The target was a response regulator from Cyanophyceae.

Target sequence: MITVLVIEDNLDFQKVLVTWLYLENFFVLTAENGAVGLQMIRTEQPDMVLCDLHMPILNGMSLLKLIRQEPKIASTFFFIMTAGCEDAAYQEAQRYRVDGWIDKSRIWERIPEIIAGRFR

Starting binder sequence: MNKADLTLEELKAFYKQALEINESTFKKIENGEDYSEEEKISFFILFELTEKALERLERKIEEAIKSQ

Computed backbone of the complex, before any changes:
């Protein structure tokens, strides 16, 4: 069974995304910011992380960089979610080996594709 | 904890929550002049995600009722 950590500060979006993931038979953990998310990655070692790009306290890009530099969690399967076009952020995320870049408007179709490609 | 199958009661609770979010988000879209372009895009995204969740929940609830 696959465990997904959702890191998202918009609680309505988080609730709906969590509901959808439950319906797809995932175990779901939640964090409201990157600092809580980082601690949960360290302790829970989820199979996949879905992280919003723009969040207070510790944003998605900063979290990605920290994870990739910490050996125990450097290989975490990590996806950034965004609502808009962020060309510079996308290029930087690729330098830190982000596992995917998800347009939030298409997240319901993207997650099944990712699962089929990785966890079949 | 394995969450492979949700109970009918859990499905109904998720449905109510998603419906409330859907309705409040739609009202924000209708009052779009009060919001920035970035906010309006976010409301539209949330509305569409919620609509998909509601469709899936309705099917799951129907299936759960049929199996009673």
């Amino acid at each position: 069974m696959i465990t997904v950590l959702v890191i998202e500060d918009n609680l309505d979006f988080q609730k709906v995304l969590v509901t959808w993931l439950y319906l797809e038979n995932f175990f779901v953990l939640t964090a409201e910011n990157g600092a809580v998310g980082l601690q949960m990655i360290r302790t829970e070692q989820p199979d996949m992380v879905l992280c919003d790009l723009h969040m207070p306290i510790l944003n998605g890009m900063s979290l990605l960089k920290l994870i990739r530099q910490e050996p125990k969690i450097a290989s975490t399967f990590f996806f950034i979610m965004t609502a808009g076009c962020e060309d510079a952020a996308y290029q930087e995320a690729q330098r830190y080996r982000v596992d995917g870049w998800i347009d939030k408007s298409r997240i319901w179709e993207r997650i099944p594709e990712i699962i089929a490609g990785r966890f079949r | 904890m394995n969450k492979a199958d949700l109970t009918l009661e859990e499905l109904k609770a998720f449905y109510k929550q998603a419906l409330e979010i859907n309705e409040s988000t739609f009202k924000k879209i209708e009052n779009g002049e009060d919001y920035s372009e970035e906010e309006k895009i976010s409301f539209f995204i949330l509305f569409e995600l919620t609509e998909k969740a509601l469709e899936r929940l309705e099917r799951k609830i129907e299936e759960a009722i049929k199996s009673q």

All structures were computer models, and effects on binding were predicted from their interfaces rather than measured.

The first mutant, M1Q, altered a binder loop residue that had no stable contact with the target. In the model, it appeared to bind about as well as the starting design, which remained the reference. Q1 likewise stayed clear of the interface.

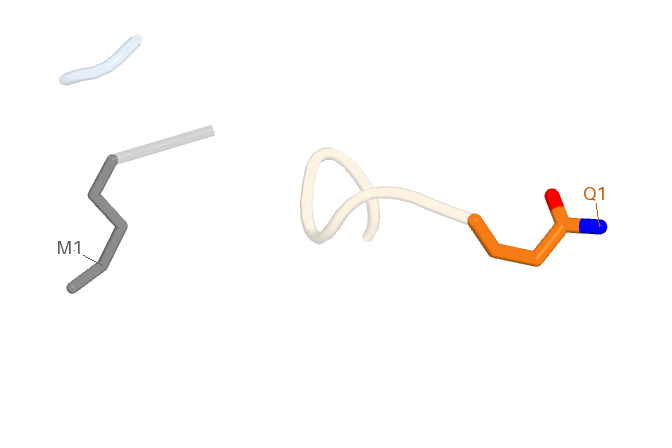
M1Q, with the old binder overlaid on the new pose and no target residue near enough to draw; close-ups show old side chains in gray, new ones in orange and target residues in blue. Throughout, dashed lines are the polar contacts of just the one model drawn; some don't hold up in repeat predictions, and the text doesn't count them.

L57A/K60Y changed binder helix 2, where L57 lay against target T19 and L23, and K60 grazed L23. Per the model, the pair probably impaired recognition. Y60 met target L23 and hydrogen-bonded to its backbone, but A57 hardly reached it, and binder T50 lost target V16. The missing leucine bulk may have outweighed the new bond.

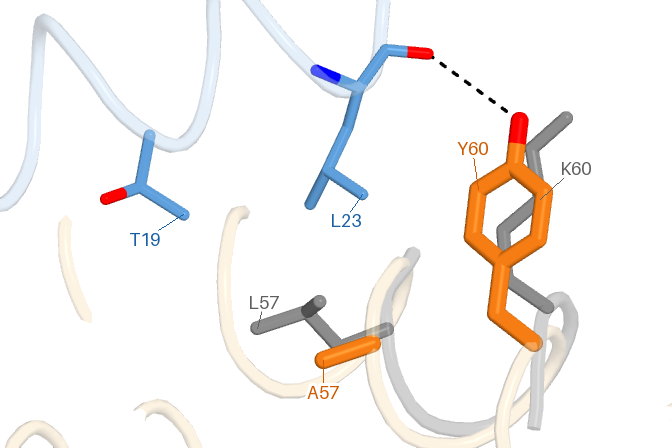
L57A/K60Y beside target T19 and L23.

In A4L/L49Y, the binder's loop residue A4 had only brushed target N25, whereas L49 in helix 2 had sat among target F13, V16, L17 and W108. The mutant was predicted to bind more weakly. L4 reached target M1 and Y22, but Y49 kept only W108, and nearby binder residues also lost contacts. Tyrosine's hydroxyl may have suited this nonpolar pocket poorly, although that mutation was not tested alone.

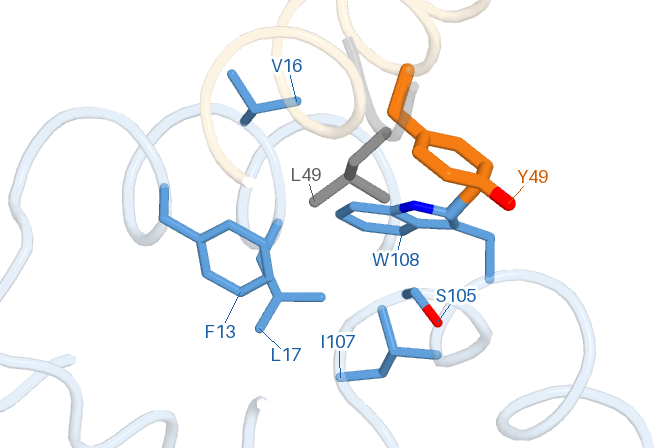
L49Y with target F13, V16, L17, S105, I107 and W108.

L57N placed an amide where the binder's leucine had covered target T19 and L23. The result was a steep decline in predicted binding. No reliable pose emerged, suggesting that this patch needed a nonpolar partner.

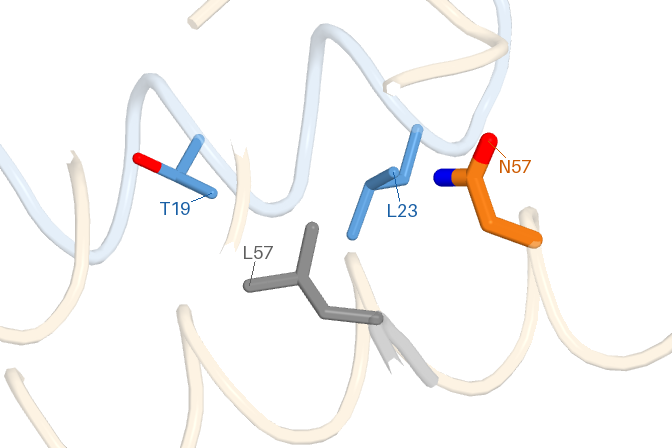
L57N overlaid on the earlier pose, beside target T19 and L23.

L6H replaced a binder loop residue that only skimmed target L23. The change increased predicted affinity, and the mutant became the reference. H6 rested against target Y22 and L23 and hydrogen-bonded to the Y22 backbone and to N25. Binder E10 also gained a hydrogen bond to target Y22, while binder L49 lost target L17. Histidine's polar ring probably fitted this site by combining packing with hydrogen bonding.

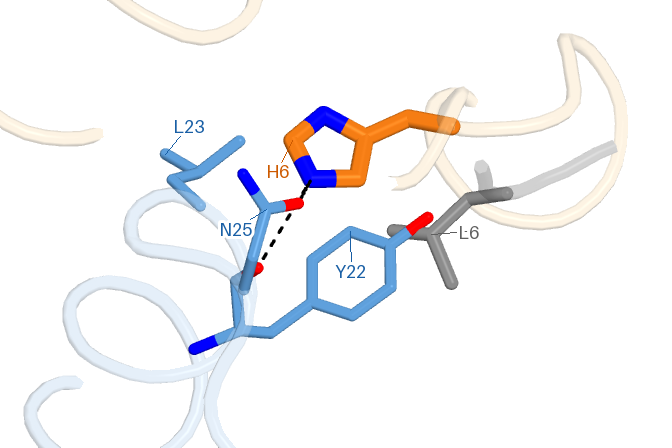
L6H with target Y22, L23 and N25.

R56Q altered an arginine in binder helix 2 that contacted target W20 and L23, hydrogen-bonded to the L23 backbone and formed a salt bridge with E24. It tended to worsen modelled binding. Q56 retained only the W20 contact, presumably because glutamine lacked both the reach and the charge.

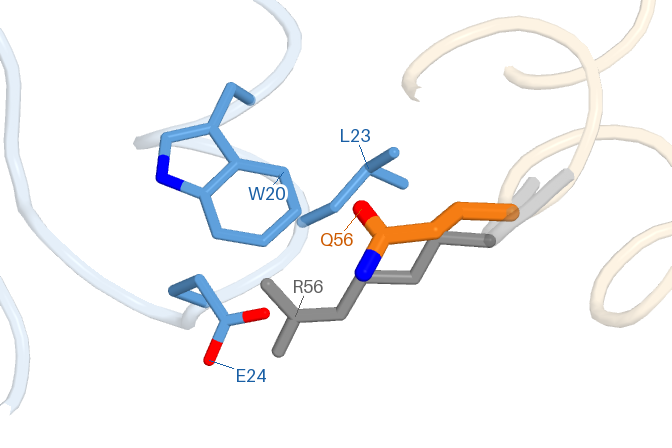
R56Q with target W20, L23 and E24.

L46N changed a helix 2 residue that lay against target D12, F13 and V16. In the model, it left the binder much worse at binding. The complex could not be placed with confidence, plausibly because an amide was costly to bury against the target's phenylalanine and valine.

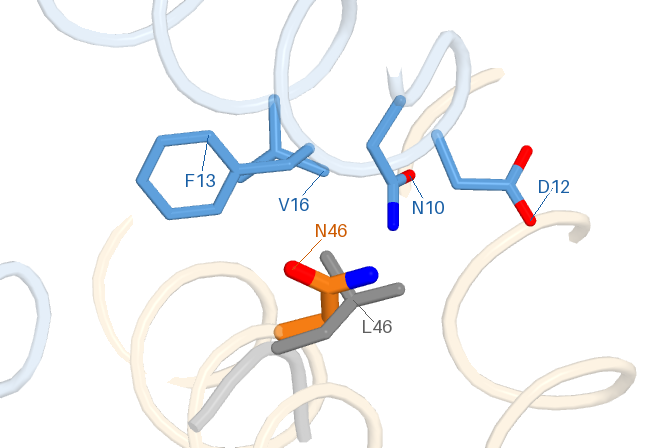
L46N with target N10, D12, F13 and V16.

I45Y/R56A combined two helix 2 mutations. Binder I45 had contacted target A83, K104 and S105, while R56 had engaged target W20, L23 and E24. Per the model, recognition was probably severely impaired. Y45 kept the isoleucine's partners and added target F13 and a hydrogen bond to K104, but A56 made no lasting contact, and binder H6, Q17 and L57 each lost an interaction. Given R56Q, removing the arginine probably contributed, though the tyrosine's own effect was unresolved.

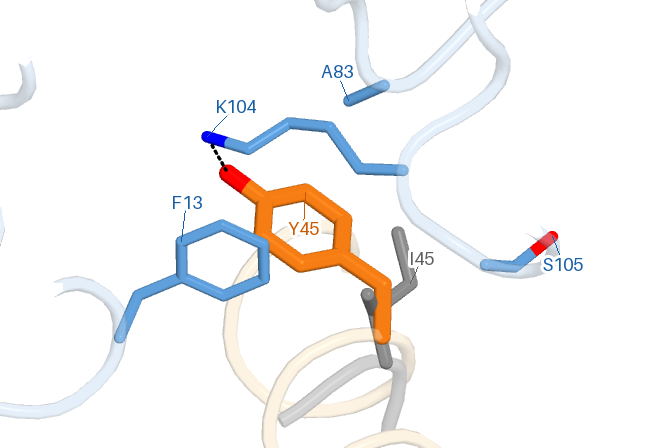
I45Y with target F13, A83, K104 and S105.

L11V/K60Q involved two marginal binder contacts: L11 in helix 1 grazed target Y22 and L23, and K60 grazed L23. The pair was predicted to weaken binding greatly. It yielded no dependable pose, which such light contacts did not explain. Valine's low helix propensity may have disturbed the binder itself.

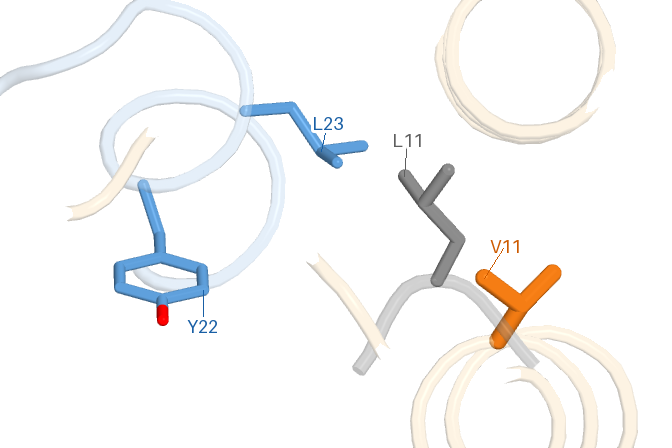
L11V beside target Y22 and L23.

L57T put a small, β-branched residue in place of the binder leucine facing target T19 and L23. A large decline in predicted binding followed. T57 held no stable contact, binder R56 lost its hydrogen bond to the target L23 backbone, and binder L49 lost target I107. Together with the alanine and asparagine mutants, this suggested that position 57 needed leucine's nonpolar bulk.

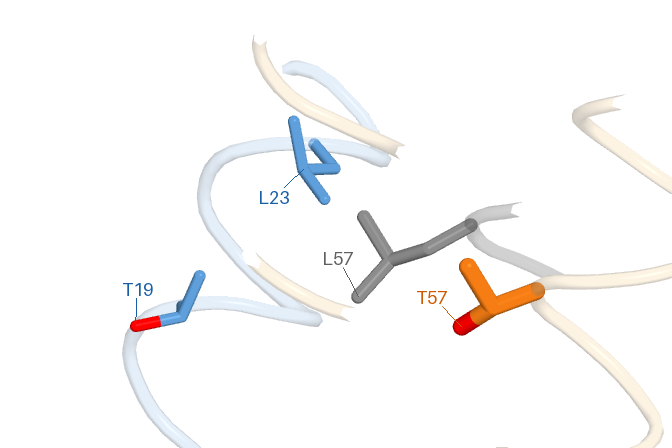
L57T beside target T19 and L23.

I21L/L49V altered both binder helices. I21 had touched target D12, K15 and V16, and L49 in the current reference touched target F13, V16, W20, I107 and W108. The change decreased predicted affinity. L21 kept only D12, V49 kept only F13 and V16, and binder H6, Q17 and L46 also lost interactions. Valine was probably too short for the pocket, but the altered shape at position 21 could equally have mattered.

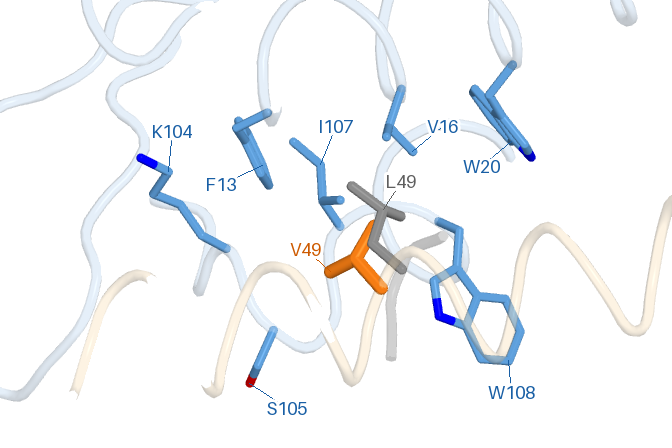
L49V with target F13, V16, W20, K104, S105, I107 and W108.

In Q17K/T50S, binder Q17 in helix 1 had lain along target K15, and T50 in helix 2 against target V16. The pair markedly worsened modelled binding. S50 still met V16, but K17 left the interface, and the hydrogen bonds from binder H6 to target N25 and binder E10 to target Y22 disappeared. Repulsion between the two lysines was a plausible cause, although the serine could not be excluded.

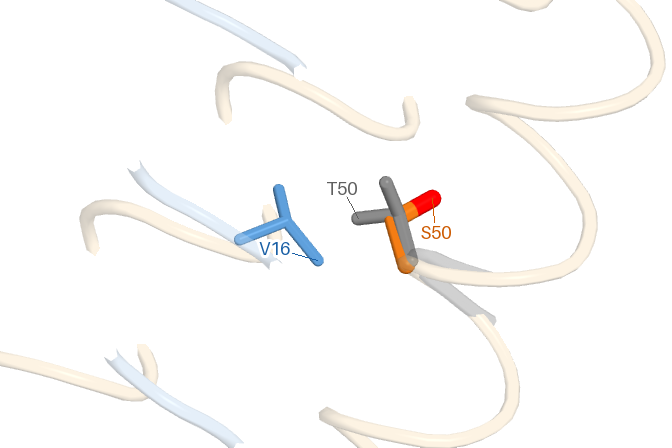
T50S beside target V16.

S24K/L49F replaced binder S24, a helix 1 residue only just within reach of target D12, and the pocket residue L49. In the model, the mutant appeared to bind far better, and it became the reference. K24 formed a salt bridge with target D12. F49 kept the leucine's partners and added target L17, while binder E48 gained target W108. Charge pairing and a larger, wholly nonpolar side chain could both have helped, but their contributions were not separated.

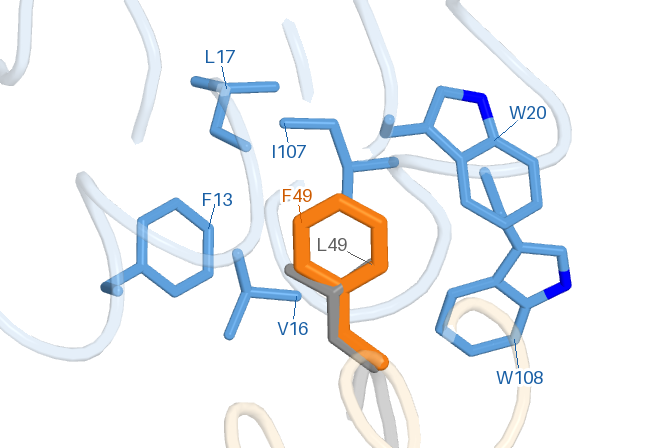
L49F with target F13, V16, L17, W20, I107 and W108.

E10A removed the helix 1 glutamate that hydrogen-bonded to target Y22. Per the model, this probably damaged recognition badly. No convincing pose was found, suggesting that the bond helped anchor this end of the interface.

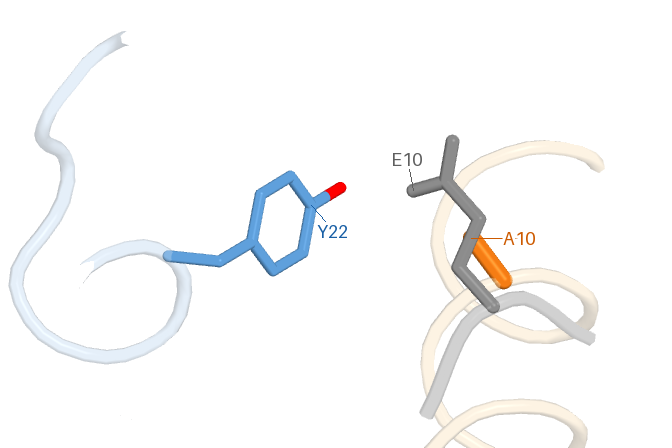
E10A beside target Y22.

K60L/K66A changed two lysines in binder helix 2, of which K60 grazed target L23 and K66 had no persistent contact. Binding was predicted to be essentially unchanged, and the reference was retained. A66 stayed off the target. L60 settled against target L23 and binder R56 packed against target E24, but binder L57 lost target T19, so gains and losses may have cancelled.

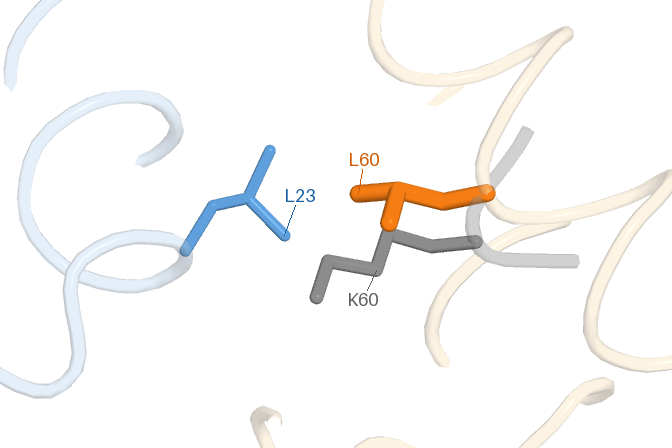
K60L beside target L23.

H6M replaced the binder histidine that contacted target Y22 and L23 and hydrogen-bonded to the Y22 backbone and N25. Predicted binding fell sharply. The mutant had no reliable pose. Methionine could not reproduce those side-chain hydrogen bonds, though this did not fully explain the size of the drop, since the starting leucine had also lacked them.

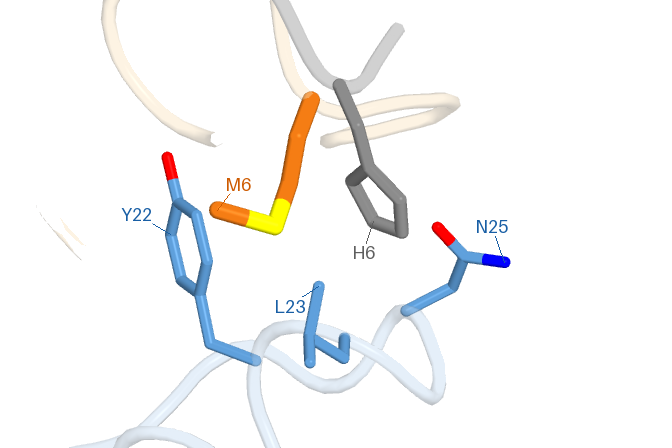
H6M with target Y22, L23 and N25.

I45N/F49L altered binder I45, which contacted target A83, K104 and S105, and restored leucine to the pocket lined by target F13, V16, L17, W20, I107 and W108. The change greatly decreased predicted affinity. N45 lost A83, whereas L49 kept the phenylalanine's partners and added a backbone hydrogen bond to W20. Binder S42 also gained a hydrogen bond to target N10. The contacts explained little of the decline, which may have reflected polarity at position 45, looser filling of the pocket, or both.

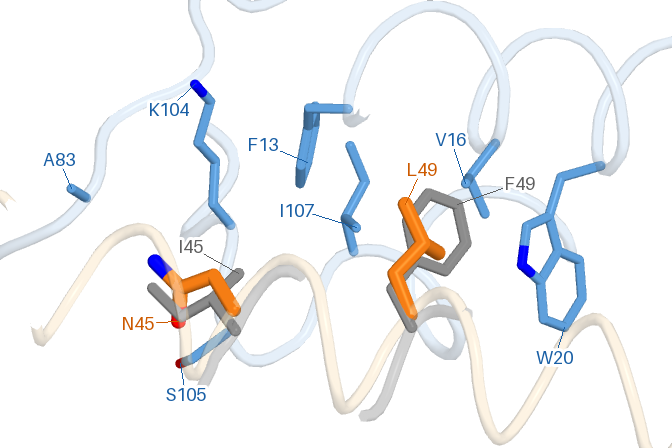
I45N/F49L with target F13, V16, W20, A83, K104, S105 and I107.

The best design carried L6H, S24K and L49F. It had a confidently modelled interface and was predicted to bind far better than the starting binder.

Final binder sequence: MNKADHTLEELKAFYKQALEINEKTFKKIENGEDYSEEEKISFFILFEFTEKALERLERKIEEAIKSQ

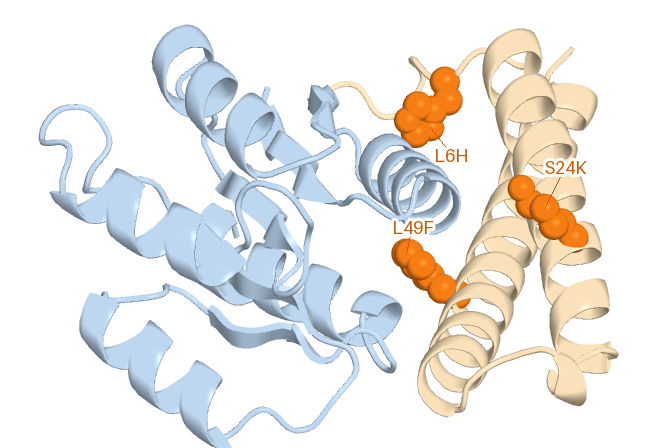
The final complex, with the target in pale blue, the binder in pale orange and side chains that differ from the start as orange spheres.

Overall, the predictions favored a nonpolar core supplied largely by binder helix 2. This comprised F49 in the target pocket around F13, V16, W20 and W108, L46 against target F13 and V16, L57 against target T19 and L23, and I45 beside target A83. In binder helix 1, F14 covered target T19 and Y22, and I21 reached target V16.

Around this core, the predictions favored specific polar partners: binder H6 for the target Y22 backbone and N25, binder E10 for target Y22, and the long, positive binder R56 for target E24 and the L23 backbone. Binder K24 paired with target D12, although its benefit was seen only together with F49. Binder positions 1, 60 and 66 appeared more tolerant, at least of Q1 and of L60 with A66.

The predictions argued against polar replacements for binder L46 or L57 and against giving up H6, E10 or R56. On the weaker evidence of double mutants, they also disfavored tyrosine or valine at binder position 49, asparagine at 45, valine at 11, and a lysine at 17 facing target K15.